Side-chain swaps in a minibinder against beta-hydroxyacyl-ACP dehydratase

The surface covered by the binder, on a beta-hydroxyacyl-ACP dehydratase from Rhodospirillales, comprised largely nonpolar stretches of strand, neighbouring helices and the amino-terminal loop, with charged residues scattered among them. All structures and binding effects described here were computed, and none was measured.

The target sequence was: MKLEYFAMLDRIVARDAESLVAEATLPDESPIFEGHFPGFPLLPGVLMIECMAQAGGWLMLARQEFARMPLLAKVGQAKLRGMLRPGALLQVSARLVHDGSGYAVMNGRIDSDGQMAAEAEYTLRILPFPNDSLAAMVRGRGTELGLSA

The 93-residue starting binder was: SGYLDIYVMFIEEGMTPEEILKELLGNDIEILSVELLAEDDEPDISVKIYQVDFLDEDGDLYRAVVAIVVTKDEDGEETYVANIFIKLLRKNN

The predicted pose of the binder on its target:
Amino acid sequence: MKLEYFAMLDRIVARDAESLVAEATLPDESPIFEGHFPGFPLLPGVLMIECMAQAGGWLMLARQEFARMPLLAKVGQAKLRGMLRPGALLQVSARLVHDGSGYAVMNGRIDSDGQMAAEAEYTLRILPFPNDSLAAMVRGRGTELGLSA
Amino acid sequence: SGYLDIYVMFIEEGMTPEEILKELLGNDIEILSVELLAEDDEPDISVKIYQVDFLDEDGDLYRAVVAIVVTKDEDGEETYVANIFIKLLRKNN
Repeated sequence: MKLEYFAMLDRIVARDAESLVAEATLPDESPIFEGHFPGFPLLPGVLMIECMAQAGGWLMLARQEFARMPLLAKVGQAKLRGMLRPGALLQVSARLVHDGSGYAVMNGRIDSDGQMAAEAEYTLRILPFPNDSLAAMVRGRGTELGLSA
Repeated sequence: SGYLDIYVMFIEEGMTPEEILKELLGNDIEILSVELLAEDDEPDISVKIYQVDFLDEDGDLYRAVVAIVVTKDEDGEETYVANIFIKLLRKNN
């Protein structure tokens, strides 16, 4: 069976040194809703966490001036409260909790219709890019989303 | 020169970069090569970073970088995450 993914964040709308806000719109139809649940499609909780982790990744890329690559490593406490339906507009945010040597601890949050739908604490591993080509491409993608170094 | 797609997904123990990409993109892709680019191992976390070149069903050539991260908590429970970067290298005309 083929898994399809919730697409990425649509754009970054705000950032400072310790926080970032992005927007995402859930597709009207997608295999990500199959089996979850028939007649009542909802975004699975694991995809909420992946979405929050992308926002934290962009925050850390901006803080690092794209010198190093953030990778989702683990998820701590999570609260997945909202029922996010196809077509929902999401505000996806990240806030830096701790910037350690080679690690960053983040708080992520998803809001929809002015209400909190999800929140999680997670850890990013911060490593050198394996080559300059990937670093350049990631910087280019960040520009497409509205992020500046 | 194309845009870069970025994905993060939870995976199962022991999944290979090829299996991860097929799970993400479907079984119709053709894997051309797999190369280990880098490793980083610490007591509670290991990272292996692979480059994978593949063709899609239309014959377009892509390059993926697949970082497989395995994290162990204080109870010994493991979490497996793939961080994936995909770029189109060449359209098949």

A script chose the swaps, and each mutant was compared with the parent sequence, meaning the best design up to that point. Swapped residues always belong to the binder.

The first mutant combined Ile45Trp and Asn83Ile. Ile45, on the third strand, had rested against target Tyr103 and Arg125, while Asn83, on the fifth, had touched target Leu71 and hydrogen-bonded to the backbone of Leu72. When these swaps were applied, predicted binding fell sharply, and the parent was kept. The mutant could not be placed reliably on the target. An isoleucine side chain cannot make that hydrogen bond, and tryptophan may have been too bulky, but neither cause was isolated.

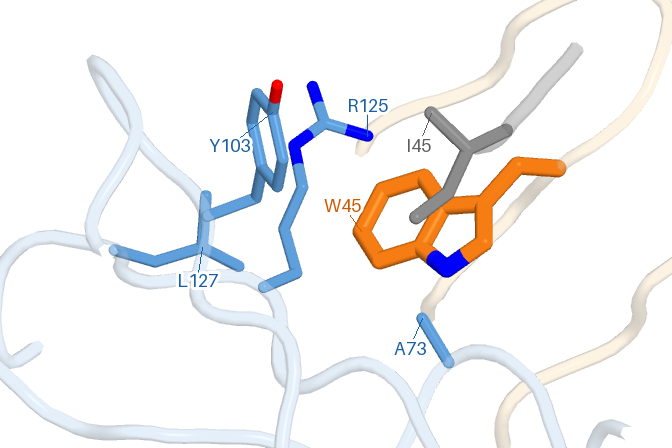
Ile45Trp is shown with target Ala73, Tyr103, Arg125 and Leu127, with the old side chain gray, the new one orange and the target residues blue. Throughout, dashed lines are the polar contacts of just the one model drawn; the text goes by what most predictions agree on, which may be fewer bonds.

Leu24Glu changed a helix residue that lay against target Tyr5, and Asn83His replaced the side chain bonded to the target's Leu72 backbone. What the pair did was reduce predicted binding, and it was discarded. His83 kept the hydrogen bond, but Glu24 only grazed Tyr5, and binder Phe85 lost contact with target Met69 and Leu71. The larger histidine may have disturbed its strand neighbour, or the new negative charge may have been unwelcome near target Glu50.

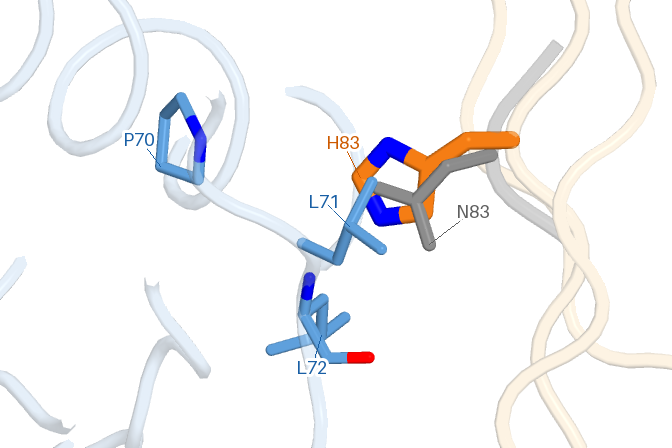
Asn83His is shown with target Pro70, Leu71 and Leu72.

Leu37Lys and Val81Phe altered a second-strand contact with target Pro130 and a fifth-strand contact with target Leu72, respectively. The consequence was weaker modelled binding, so the parent stood. Lys37 found no steady partner, whereas Phe81 spread across target Leu72, Ala73, Lys74 and Val75. Either this wider coverage failed to repay the lost leucine contact, or the ring itself may have fitted poorly.

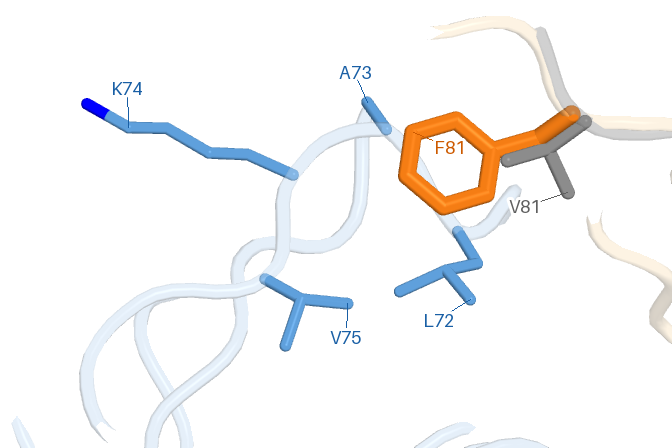
Val81Phe is shown with target Leu72, Ala73, Lys74 and Val75.

Tyr7His, on the first strand, came with Val81Ile; the old residues had touched target Tyr5 and Leu72, respectively. With both applied, predicted binding rose, and this mutant became the parent sequence. His7 stayed against Tyr5 and added a hydrogen bond to it, Ile81 reached target Ala73 as well as Leu72, and binder Tyr62 met target Leu3. A new polar bond and a modest extension of nonpolar contact could each have helped.

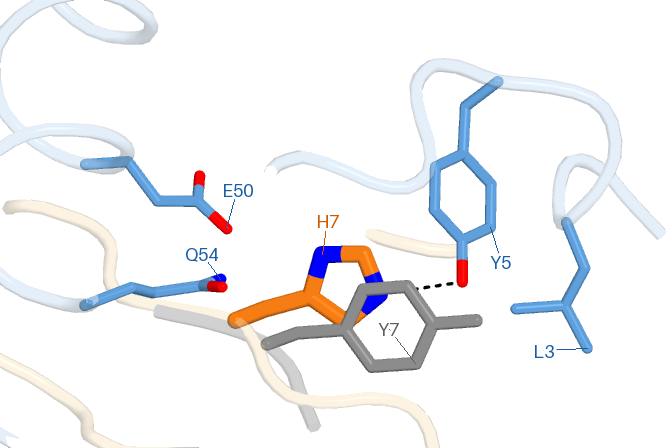
Tyr7His is shown with target Leu3, Tyr5, Glu50 and Gln54.

Asp5His and Leu24Lys followed. In this parent, first-strand Asp5 lay against target Leu3, and Leu24 only brushed target Lys2. What these swaps did was strengthen predicted binding, and both were carried into the new parent sequence. His5 retained the Leu3 contact, while Lys24 formed a salt bridge with target Glu50. Charge pairing would explain both this gain and the earlier loss with glutamate at position 24, although each came with a second swap.

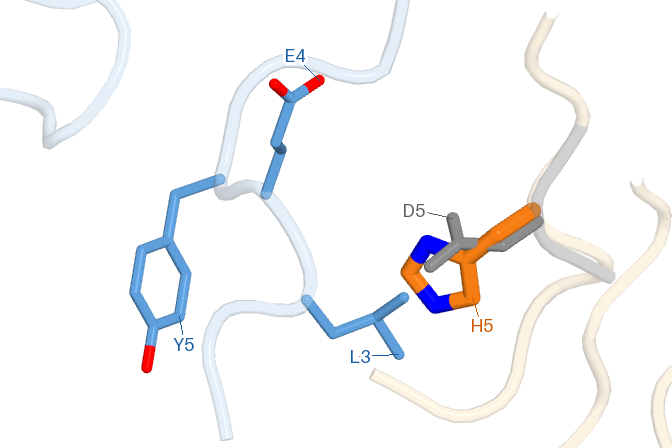
Asp5His is shown with target Leu3, Glu4 and Tyr5.

The next mutant carried Val8Tyr and Leu25Ser. First-strand Val8 had contacted target Glu50 and Leu72; Leu25, in the helix, had touched target Met1 and Leu3 and shared a backbone hydrogen bond with Lys2. Computed binding held, and the parent was retained. Tyr8 additionally reached target Ala53 and Gln54, but Ser25 kept only Met1, and binder His7 lost the hydrogen bond that it had by then formed with Glu50. Gains and losses may have cancelled.

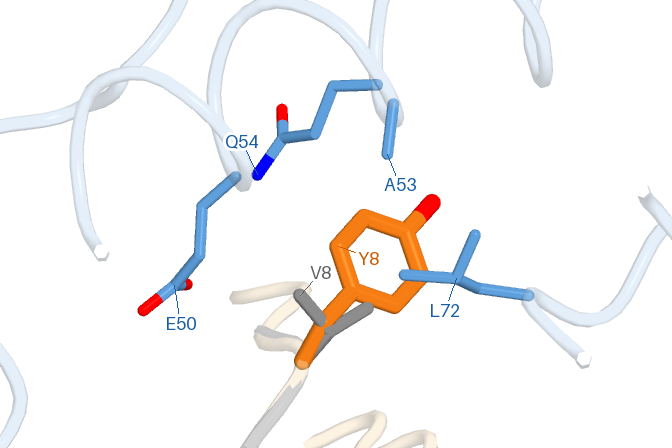
Val8Tyr is shown with target Glu50, Ala53, Gln54 and Leu72.

Val65Ala and Asp73Tyr both lay on the fourth strand, where Val65 met target Leu134 and Asp73 scarcely reached target Lys74. When they were introduced, predicted binding stayed flat, and neither was kept. Ala65 still touched Leu134, and Tyr73 settled against Lys74. A methyl group at position 65 was perhaps sufficient, unless the tyrosine masked a small cost.

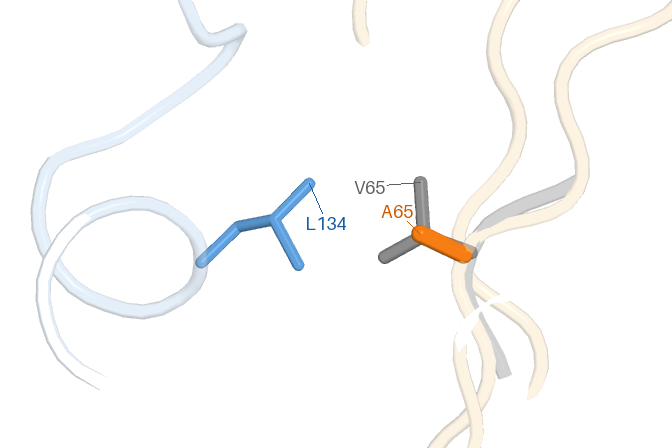
Val65Ala is shown with target Leu134.

Val8Lys replaced the valine beside target Glu50 and Leu72, and Phe10Val removed a first-strand ring that rested on target Val75. What they did was leave expected binding, and the parent, as before. Lys8 lay along target Ala53, Gln54 and Leu72 and bonded to Glu50 through its backbone, without a salt bridge; Val10 had no lasting contact. The lysine probably served mainly as a hydrocarbon chain.

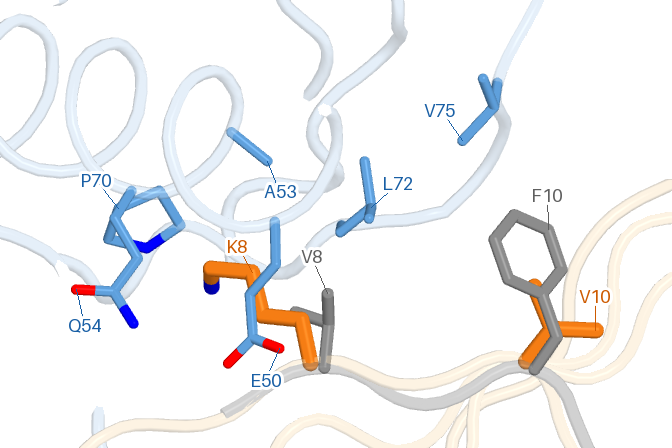
Val8Lys and Phe10Val are shown with target Glu50, Ala53, Gln54, Pro70, Leu72 and Val75.

His7Tyr and Val69Trp changed the histidine bonded to target Glu50 and a fourth-strand valine seated on target Leu71 and Ala73. The consequence was a large loss of predicted binding, and the mutant was dropped. Tyr7 touched target Leu3 instead of bonding to Glu50. Trp69 extended to target Arg125 and Leu127, and binder Asp40 lost its salt bridge with Arg125. The indole plausibly crowded that pairing, though the reversion at position 7 may have shared the blame.

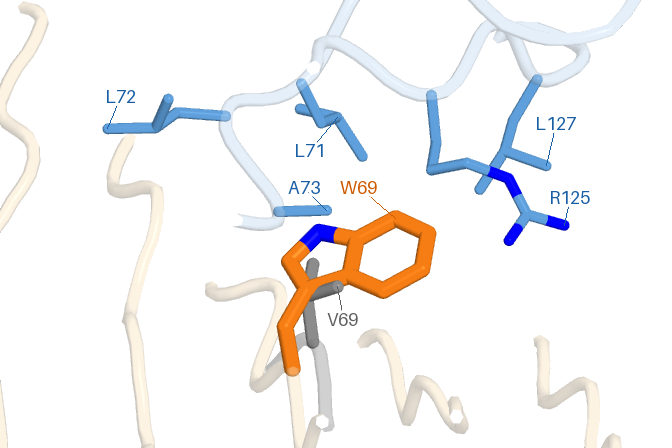
Val69Trp is shown with target Leu71, Leu72, Ala73, Arg125 and Leu127.

Val65Trp, at the contact with target Leu134, was paired with Lys87Arg, at a fifth-strand contact with target Met137. With these in place, modelled binding stayed level, and the parent remained. Trp65 touched both Leu134 and Met137, and Arg87 stayed on Met137. Having accepted both alanine and tryptophan, position 65 seemed to have spare room, with little reward for filling it.

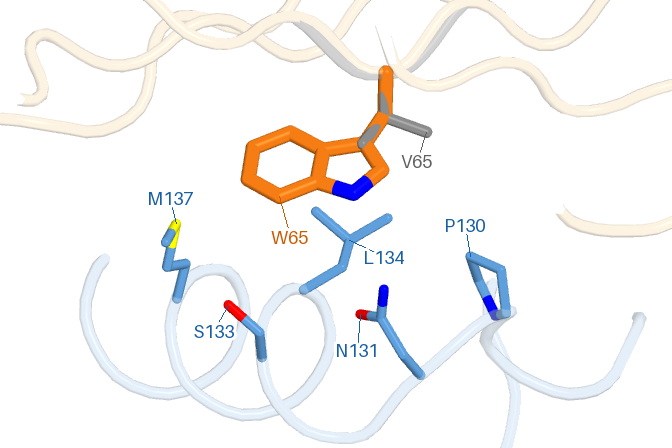
Val65Trp is shown with target Pro130, Asn131, Ser133, Leu134 and Met137.

Ser1Asp altered a terminal residue with no steady partner, and Val8Leu revisited the contact with target Glu50 and Leu72. The pair left predicted binding essentially as it was and was not adopted. Asp1 remained unengaged. Leu8 added target Ala53 and a backbone hydrogen bond to Glu50, while binder His7 lost its own bond to Glu50, which suggested an even exchange.

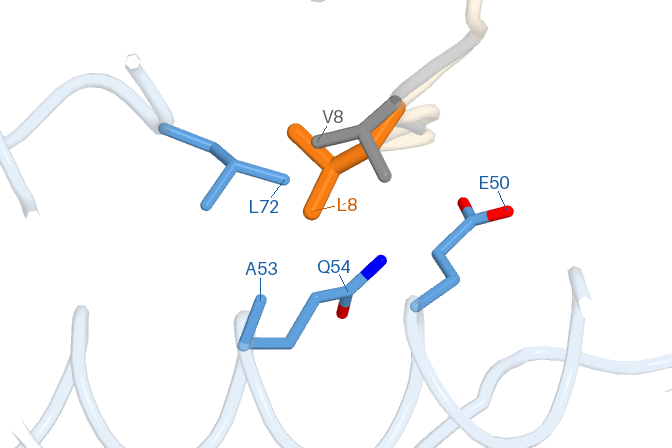
Val8Leu is shown with target Glu50, Ala53, Gln54 and Leu72.

Ile6Met was combined with Phe54Pro. First-strand Ile6 had lain against target Gln54 and Trp58, its backbone bonded to Gln54, and the binder's third-strand Phe54 had touched target Met1. Predicted binding held, leaving the parent in place. Met6 reproduced the isoleucine's contacts, as might be expected of another nonpolar chain. Pro54 left Met1, as did binder Ile29 and Glu57, so the very tip of the target probably contributed little.

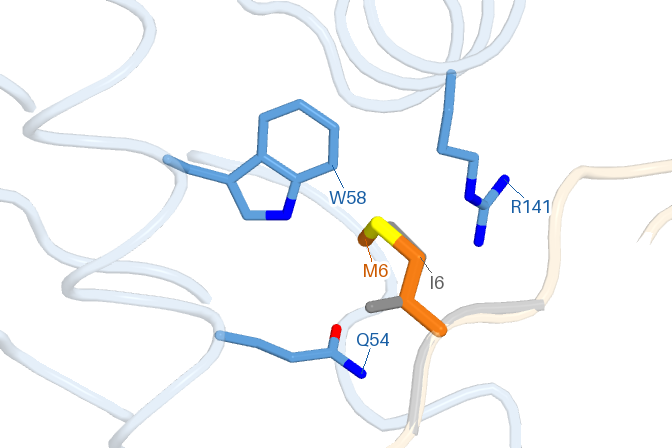
Ile6Met is shown with target Gln54, Trp58 and Arg141.

Glu42Ala and Glu57Pro removed a second-strand glutamate that now only skimmed target Arg125 and a loop glutamate bonded to the backbone of target Met1. When both were applied, computed binding stayed flat, and the parent was kept. Ala42 and Pro57 made only glancing contact with those same partners. Neither carboxylate appeared essential in this background.

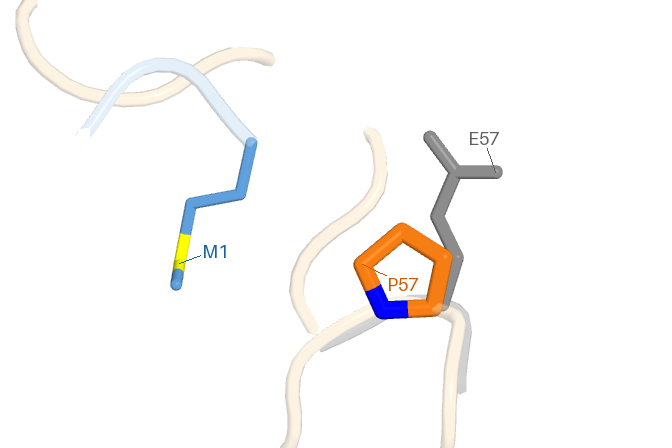
Glu57Pro is shown with target Met1.

Phe10Arg and Glu42Ile replaced the ring on target Val75 and the glutamate near target Arg125. Their effect was to leave predicted binding about the same, and neither was carried forward. Arg10 had no stable contact, while Ile42 lay against target Gly102, Tyr103 and Arg125. That may have offset a loss, but the similar result with valine suggested that Phe10 was dispensable.

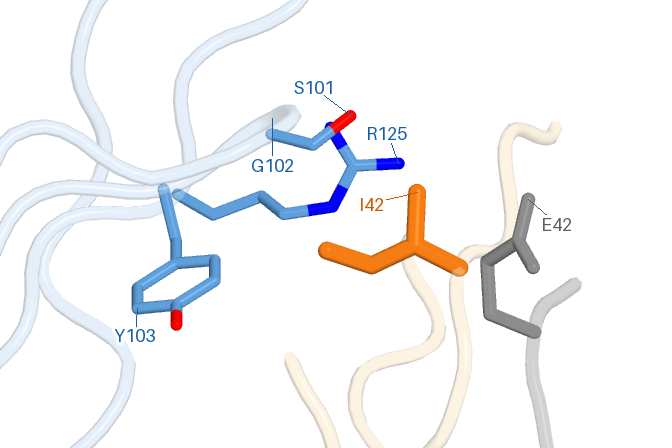
Glu42Ile is shown with target Ser101, Gly102, Tyr103 and Arg125.

Thr71Ala came with Phe85Ile. Fourth-strand Thr71 had bonded to the backbone of target Ala73 and touched Lys74, and fifth-strand Phe85 had spanned target Met69, Leu71, Leu134 and Val138. Predicted binding worsened, and the parent stood. Ala71 lacked the hydroxyl for that bond, and Ile85 reached only Leu134. Either the lost hydrogen bond or the poorer filling of this nonpolar patch could have been responsible.

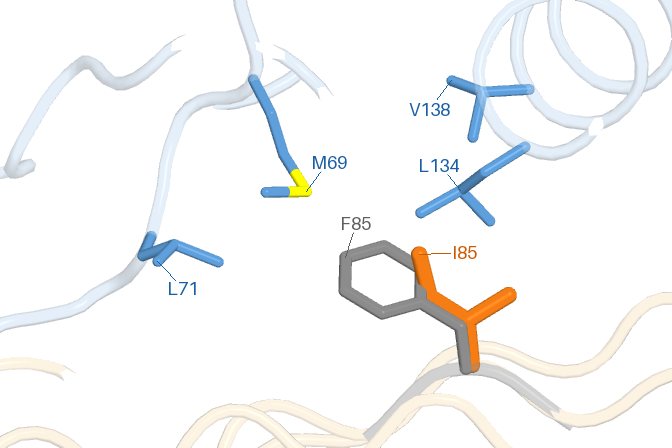
Phe85Ile is shown with target Met69, Leu71, Leu134 and Val138.

The best design overall carried Asp5His, Tyr7His, Leu24Lys and Val81Ile. It was predicted to bind far better than the starting binder, and its interface was modelled with confidence.

Its sequence was: SGYLHIHVMFIEEGMTPEEILKEKLGNDIEILSVELLAEDDEPDISVKIYQVDFLDEDGDLYRAVVAIVVTKDEDGEETYIANIFIKLLRKNN

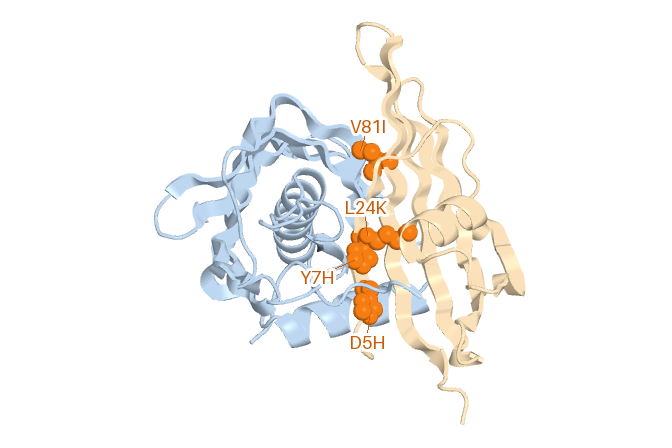
The whole final complex is shown with the target pale blue, the binder pale orange and the side chains that differ from the start as orange spheres.

Because swaps came in pairs, the preferences of single positions remained inferences. The predictions favored compact nonpolar binder residues, Val69 and Ile81, over target Leu71 to Ala73, with Thr71 and Asn83 supplying hydrogen bonds to the backbone of that strand. They also favored an aromatic ring at position 85 bridging the target's strand and helix, Leu37 on target Pro130, and Asp40 paired with target Arg125. Near target Glu50 they favored lysine at 24 and a hydrogen-bonding histidine at 7, alongside His5 on target Leu3. Binder positions 8, 10, 42 and 65 tolerated varied side chains without a predicted gain. The changes to avoid, on this evidence, were large rings at 45, 69 and 81, an acid at 24, lysine at 37, and the loss of Thr71, Asn83 or Phe85.